Mutations in a minibinder against a Flavobacterium DUF6265 protein

The target was a DUF6265 domain-containing protein from Flavobacterium.

Target sequence: MKKTLTYLTTCILISVMSCKEAHDSKLPPMEITAKKYDAVENANWLIGRWENNSAEGNFSEFWTKANDSTFQGESYFVIEKDTVFGEKVALMQRGTDFIYEARVAKQNDEKPVPFKLTSSSEKEMVWENPSHDYPNKIVYNKVGNDSLVANIFGIKDGKEKSETFKMKKVQ

Starting binder sequence: QDMSEEEMFSEAGYQKMKRRLLKHIAKVEKQIKESKDPKEKAKLKKRLKLWLQILDMIEYMLKRLQQ

Predicted complex (target, then binder):
């Protein structure tokens, strides 16, 4: 039996479950287009390097902007000097949606099921996948000028569950 | 010891990360067995629990890459 992990574990598991919802283009174009432009601008603060050091290991995320509508993220877990896990993530416009998606190495494989952005501001982004029980919601909060707080929410075994991950921007 | 980006996200890269993690897991399991301090043992068990979850993530990625 597998236990729920950090949001890294969550992203991988979720990508498998939501292939059927990838292409929702029925939304009104003009309103969604305006929302998407704001969302892309509101993601710019992620650019940079974020870390959390603990007795369990070093977690890091590194975000760059690949083009006007795409951000690429890398995350790593390091024990001492050994990288023991890594993952690539993308935030990208896909049709009328802005998507949070874990990437796998295969170039022509089916895409993982994404989280869709449902709310954003200069300090908060909310990503949801309603086809999954846990997690079904990821919230990134900008705290001050140097802190990122990720909150993961959902329903596990019929009960509400949440986990919080804090990171600091590395100078 | 570091892997190139191209190597890391391949099947070979995840297999290498798995081997590294298993070595760390084996060390912490020995520390738990040898510890006589309940507080230290609890901290080591929390660490092991997280590392076993990371191992599950590696196994998931390997399954995806072998598909």

All structures and binding effects described here were predicted by computation, and none was measured.

The first mutant carried glutamine in place of Asp56 and tryptophan in place of Tyr60, both in binder helix 3. It was predicted to be neutral relative to the starting design, which remained the reference. Neither side chain at position 56 engaged the target steadily, and tryptophan lay against target Val16 as tyrosine had.

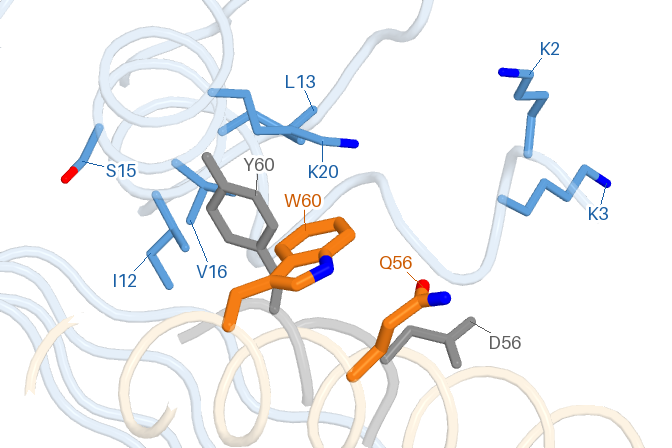
Tryptophan in place of Tyr60 and glutamine in place of Asp56, with old side chains in gray, new ones in orange and target residues, including Ile12 and Val16, in blue. In every panel, a dashed line is a polar contact in that particular model; only those that persist from model to model count as bonds in the text.

Aspartate in place of Lys49 and glutamate in place of Met61, also in helix 3, left predicted affinity about the same. Position 49 had no lasting contact in either form. Glu61 gave up the methionine's packing against target Phe85 and brought a like charge near target Glu87, so the contacts did not explain the tolerance.

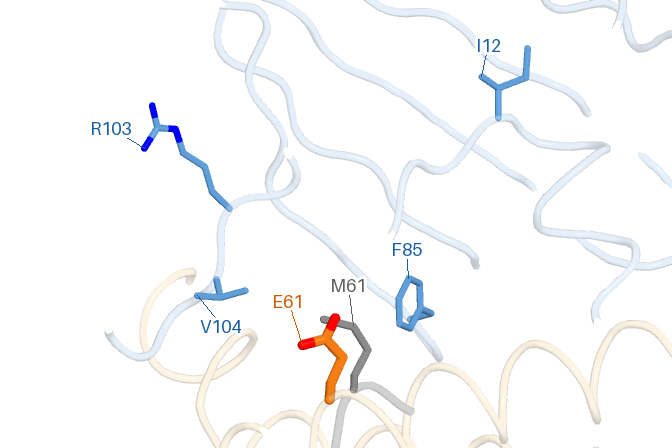
Glutamate in place of Met61, with target Phe85, Arg103 and Val104.

Phenylalanine in place of Leu21, in helix 2, was predicted to be deleterious. Leucine had rested on target Val84, and the ring reached target Ile79 as well. The binder shifted, and its Glu5 traded a salt bridge with target Lys88 for one with Lys106. The ring may have been too bulky for the original fit against these strands.

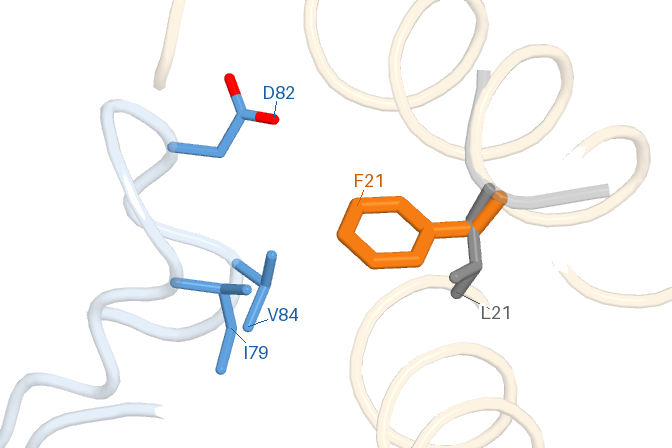
Phenylalanine in place of Leu21 beside target Ile79, Asp82 and Val84, with the old binder overlaid on the new pose.

A mutant with histidine in place of Lys46 and leucine in place of Ile58, both in helix 3, ranked level with the reference. Histidine packed against target Glu56, which lysine had only grazed. Leucine kept the isoleucine's hydrophobic contact with target Phe85, suggesting that either shape suited the site.

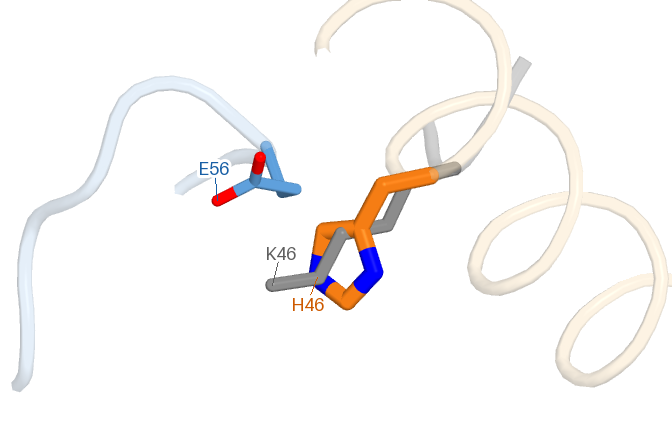
Histidine in place of Lys46, with target Glu56.

With tyrosine in place of both Leu21 and Arg47, predicted affinity fell sharply. Tyr21 stayed on target Val84 and hydrogen-bonded to target Asp82, but the binder shifted and its Glu5 again changed partners. In helix 3, Arg47 had packed against target Ala55 and Glu56 and hydrogen-bonded to the Ala55 backbone, whereas Tyr47 only brushed Glu56. The result was consistent with a poor fit for rings at position 21, although either mutation could have contributed.

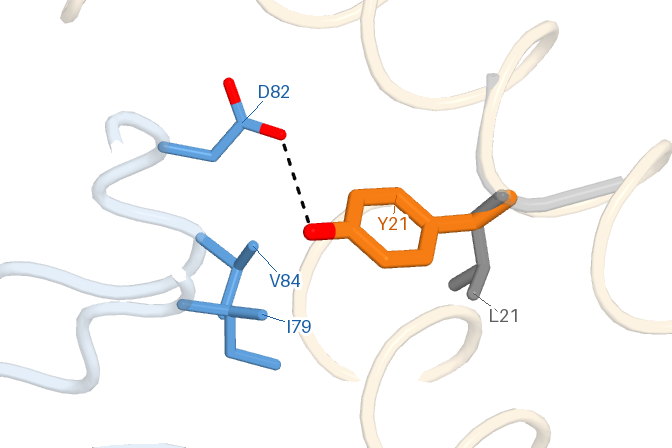
Tyrosine in place of Leu21 beside target Ile79, Asp82 and Val84, with the old binder overlaid on the new pose.

Tyrosine in place of Arg20, in helix 2, together with isoleucine in place of Asp56, was predicted to be neutral. Tyrosine preserved the arginine's packing against target Asp82 but lost its hydrogen bond to the backbone of target Thr83. Position 56 still had no steady partner.

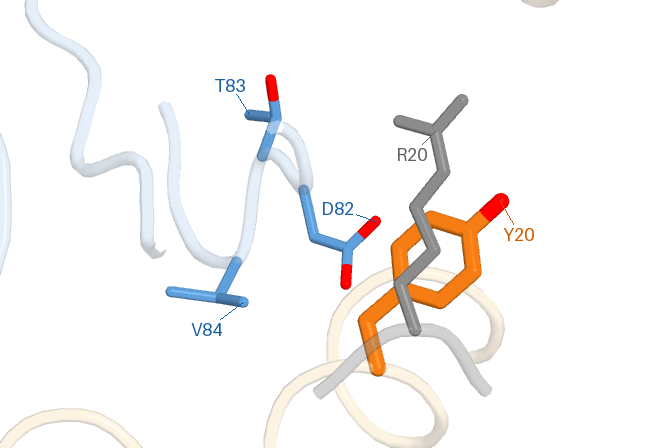
Tyrosine in place of Arg20, with target Asp82, Thr83 and Val84.

Serine in place of Arg20 and alanine in place of Asp56 were expected to have little effect on affinity. The short serine scarcely reached target Asp82 and Val84, and alanine made no stable contact. Both the packing and the hydrogen bond of Arg20 therefore appeared dispensable.

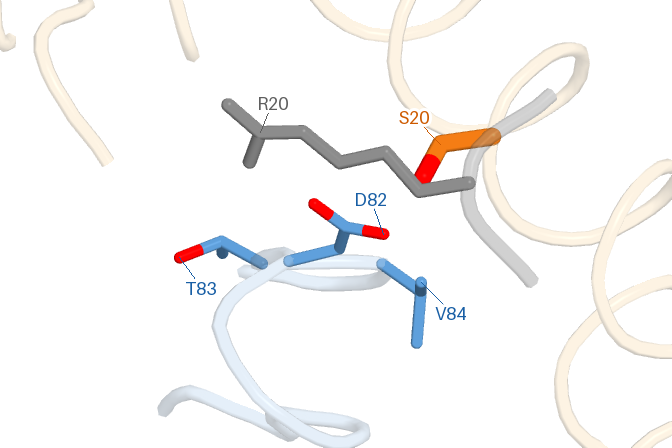
Serine in place of Arg20, with target Asp82, Thr83 and Val84.

Tryptophan in place of Lys49 and glutamine in place of Leu65, near the end of helix 3, left the ranking essentially unchanged. In a shifted pose, Trp49 found a contact with target Leu8. Leu65 had skimmed target Ala105, and glutamine remained similarly peripheral along the same loop.

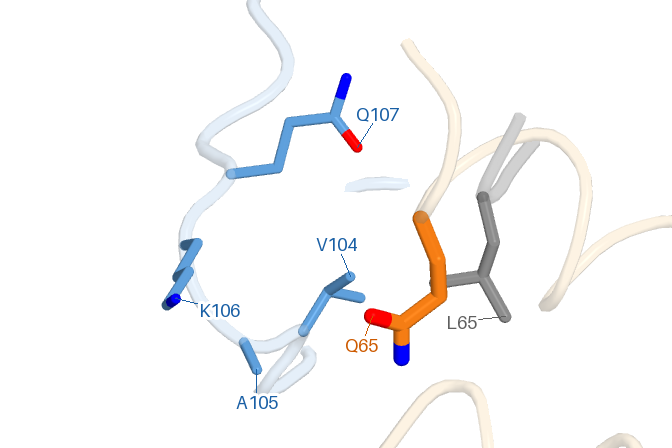
Glutamine in place of Leu65, with target Val104, Ala105, Lys106 and Gln107.

Glutamate in place of Met57 and leucine in place of Tyr60, in helix 3, were predicted to be neutral. Position 57 stayed against target Phe85 but lost Thr9 and Ile12, while position 60 lost target Val16. Packing against this N-terminal stretch of the target thus seemed to contribute little.

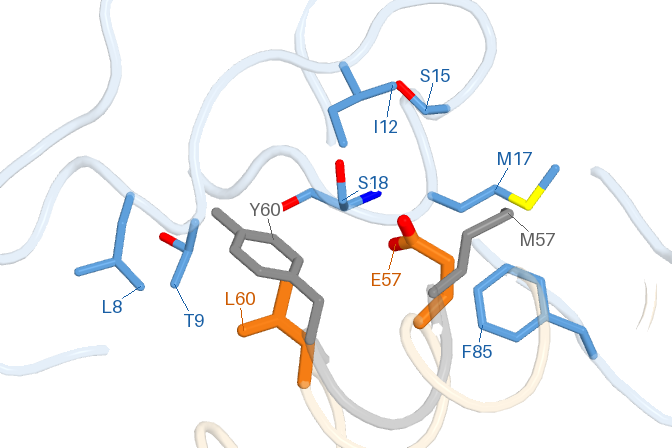
Glutamate in place of Met57 and leucine in place of Tyr60, with target Thr9, Ile12 and Phe85.

With tyrosine in place of Arg20 and valine in place of Leu21, predicted affinity held steady. The pose shifted, and Tyr20 hydrogen-bonded to target Asp82 instead of the Thr83 backbone. It also packed against target Val84, which the shorter Val21 now hardly reached. A smaller residue at position 21 was thus tolerated, at least in this pairing.

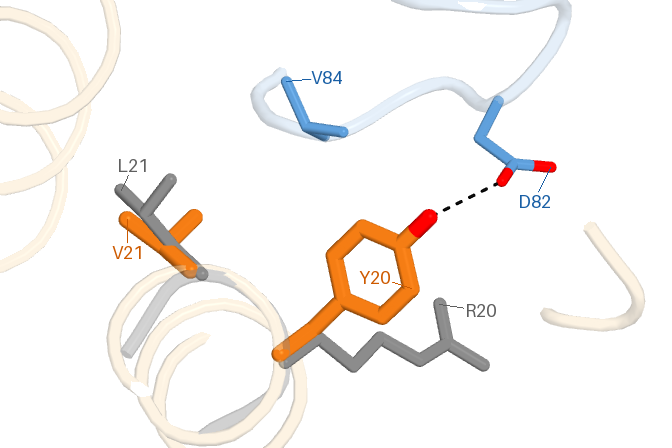
Tyrosine in place of Arg20 and valine in place of Leu21 beside target Asp82 and Val84, with the old binder overlaid on the new pose.

A mutant bearing tyrosine in place of Lys49 and histidine in place of Met57 ranked alongside the reference. Tyr49 gained packing against target Met1 and Leu5. His57 retained target Phe85 and Ile12, exchanged Thr9 for Val16 and hydrogen-bonded to the Ile12 backbone. Adding contacts near the target's N terminus appeared to matter as little as removing them.

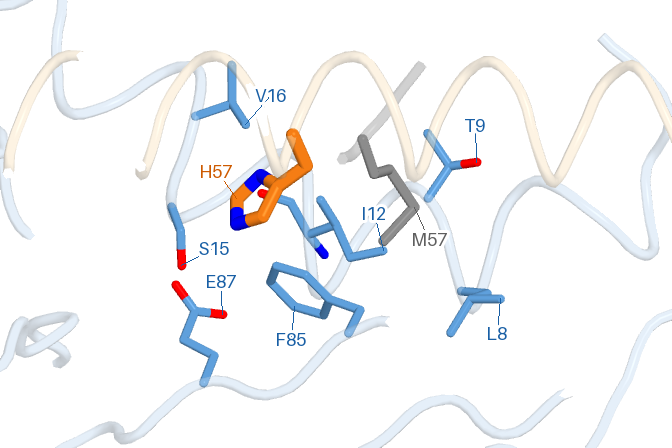
Histidine in place of Met57, with target Ile12, Val16 and Phe85.

Tyrosine in place of Met17, in helix 2, and histidine in place of Gln66, at the end of helix 3, were not expected to alter affinity appreciably. Tyrosine covered the same target strand as methionine, from Thr83 to Phe85, and extended to Gly86, while some packing was lost elsewhere. Position 66 had no steady contact either way.

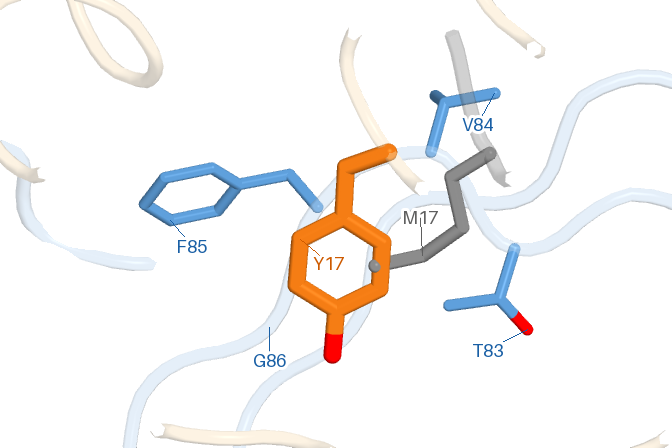
Tyrosine in place of Met17, with target Thr83, Val84, Phe85 and Gly86.

Threonine in place of Ser10, in a loop, and aspartate in place of Gln53, in helix 3, were predicted to be beneficial, and this mutant became the reference. Neither original residue had engaged the target steadily. Thr10 only grazed target Ala105, but Asp53 formed a salt bridge with target Lys161 and packed against target Glu163 despite their like charges. The pose shifted, with binder Asp56 now pairing with target Lys156 and Lys161, and binder Tyr60 hydrogen-bonding to target His132. Charge complementarity with the lysines was a plausible cause, although neither mutation was tested alone.

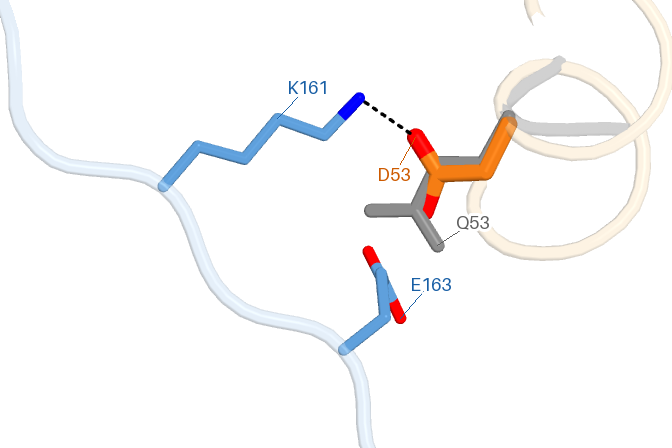
Aspartate in place of Gln53 beside target Lys161 and Glu163, with the old binder overlaid on the new pose.

Tyrosine in place of both His24, in helix 2, and Trp51, in helix 3, was predicted to be neutral against the new reference. Tyr24 kept the histidine's contacts with target Ile79, Glu80 and Asp82, also reaching Val84 and hydrogen-bonding to the Ile79 backbone. Tyr51 reproduced the tryptophan's packing against target Glu56, Phe77 and Ile79 and its hydrogen bond to the Glu56 backbone. Both sites apparently accepted another ring capable of hydrogen bonding.

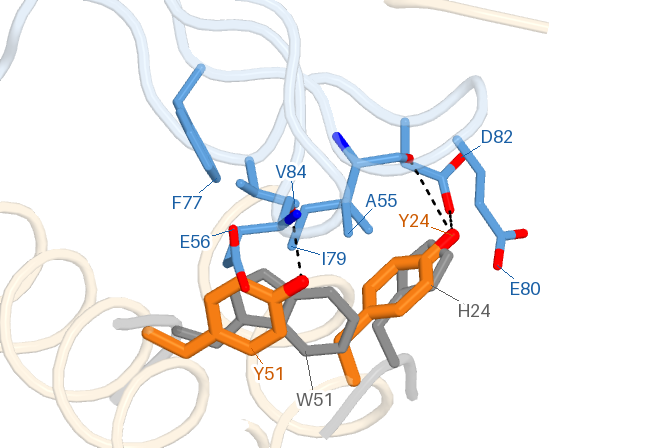
Tyrosine in place of His24 and Trp51, with target Glu56, Phe77, Ile79 and Asp82.

With leucine in place of Arg64, late in helix 3, predicted affinity rose, and the mutation was carried into the reference. Arginine had made only glancing contact with target Lys111, Pro112 and Val113, whereas leucine settled against Pro112. Binder Tyr14 and Met61 also gained packing against target Gly86 and Glu87, respectively. A nonpolar side chain probably suited the proline ring better, and removing a positive charge near Lys111 may have helped.

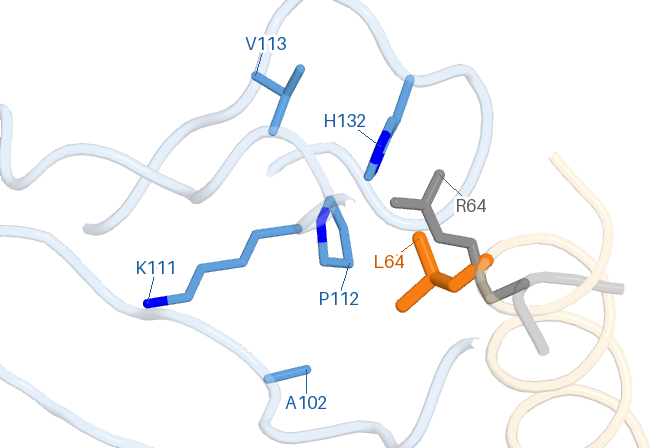
Leucine in place of Arg64, with target Lys111, Pro112 and Val113.

Methionine in place of Asp2, in the binder's N-terminal loop, and phenylalanine in place of Arg47 gave about the same rank as the reference. Position 2 lacked a steady partner in both forms, and Phe47 lay against target Ala55 and Glu56 as arginine had. A positive charge at position 47 therefore seemed unnecessary in this background.

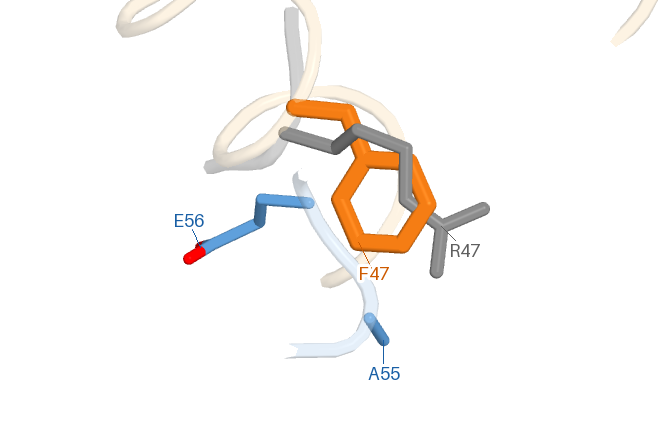
Phenylalanine in place of Arg47, with target Ala55 and Glu56.

Phenylalanine in place of Ile54 and leucine in place of Met57, in helix 3, were expected to enhance affinity, and both joined the reference. Ile54 had packed against target Phe77, Phe85 and Phe165, and the larger ring reached Phe59 too. Leu57 kept the methionine's contact with Phe85 but gave up Phe165. Better filling of this aromatic cluster was a likely explanation, though the effects of the two mutations were not separated.

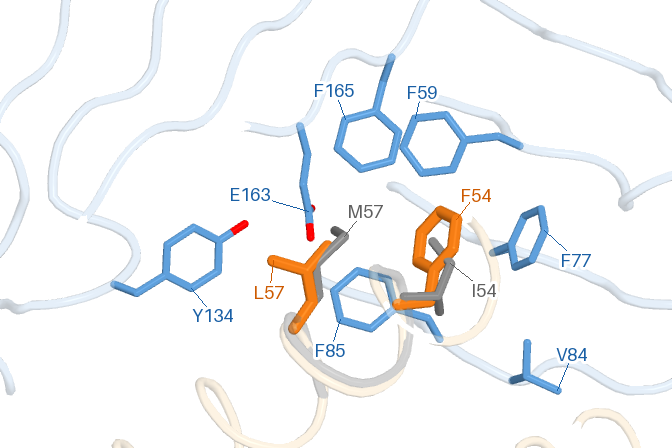
Phenylalanine in place of Ile54 and leucine in place of Met57, with target Phe59, Phe77, Phe85 and Phe165.

Serine in place of Asp53 was predicted to be neutral and was not retained. The salt bridge with target Lys161 gave way to hydrogen bonds with Lys161 and Glu163, and the like charge beside Glu163 disappeared. These changes may have balanced out, suggesting that a short polar side chain sufficed.

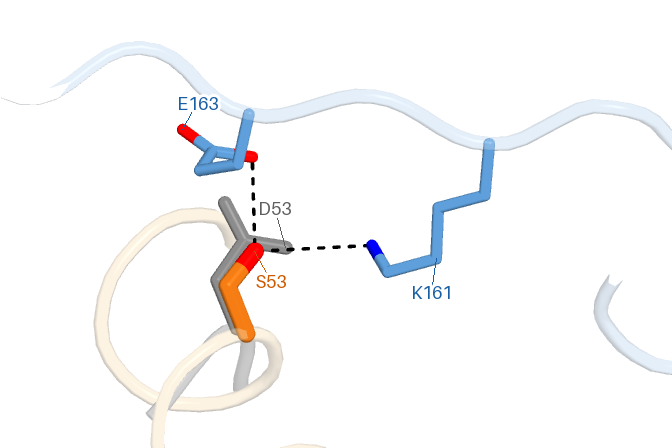
Serine in place of Asp53, with target Lys161 and Glu163.

The best design overall combined Thr10, Asp53, Phe54, Leu57 and Leu64. It ranked far higher than the starting design, and its interface was predicted with confidence.

Final binder sequence: QDMSEEEMFTEAGYQKMKRRLLKHIAKVEKQIKESKDPKEKAKLKKRLKLWLDFLDLIEYMLKLLQQ

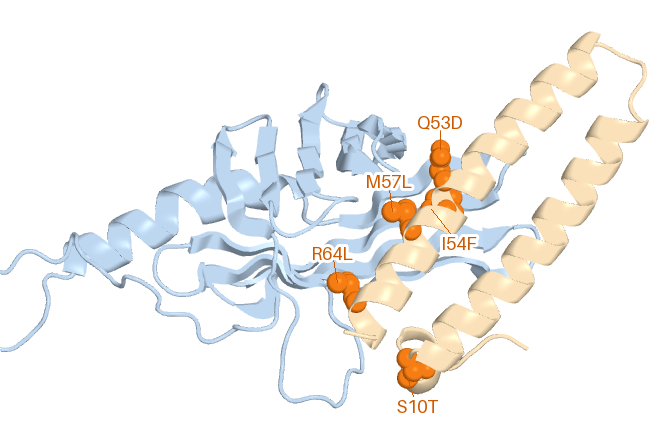
The final complex, with the target in pale blue, the binder in pale orange and side chains that differ from the start as orange spheres.

Taken together, the predictions favored hydrophobic coverage of target Phe59, Phe77, Phe85 and Phe165, best supplied by binder Phe54 paired with Leu57. They also favored a nonpolar residue such as leucine at position 64 against target Pro112, and a short acidic or hydrogen-bonding residue at position 53 facing target Lys161. Binder Asp56 paired with target Lys156 and Lys161 only after the pose changed, so its earlier tolerance of substitution may not carry over.

Binder Met8, Phe9, Tyr14, Met17 and Leu21 lined the target strand from Thr83 to Lys88, although the first three were never varied, and hydrogen-bonding rings at positions 24 and 51 met target Ile79. Position 20 was permissive, and extra contacts with the target's N-terminal stretch brought no predicted gain. Against target Val84, the predictions favored keeping position 21 aliphatic and modest in size, and avoiding aromatic residues there.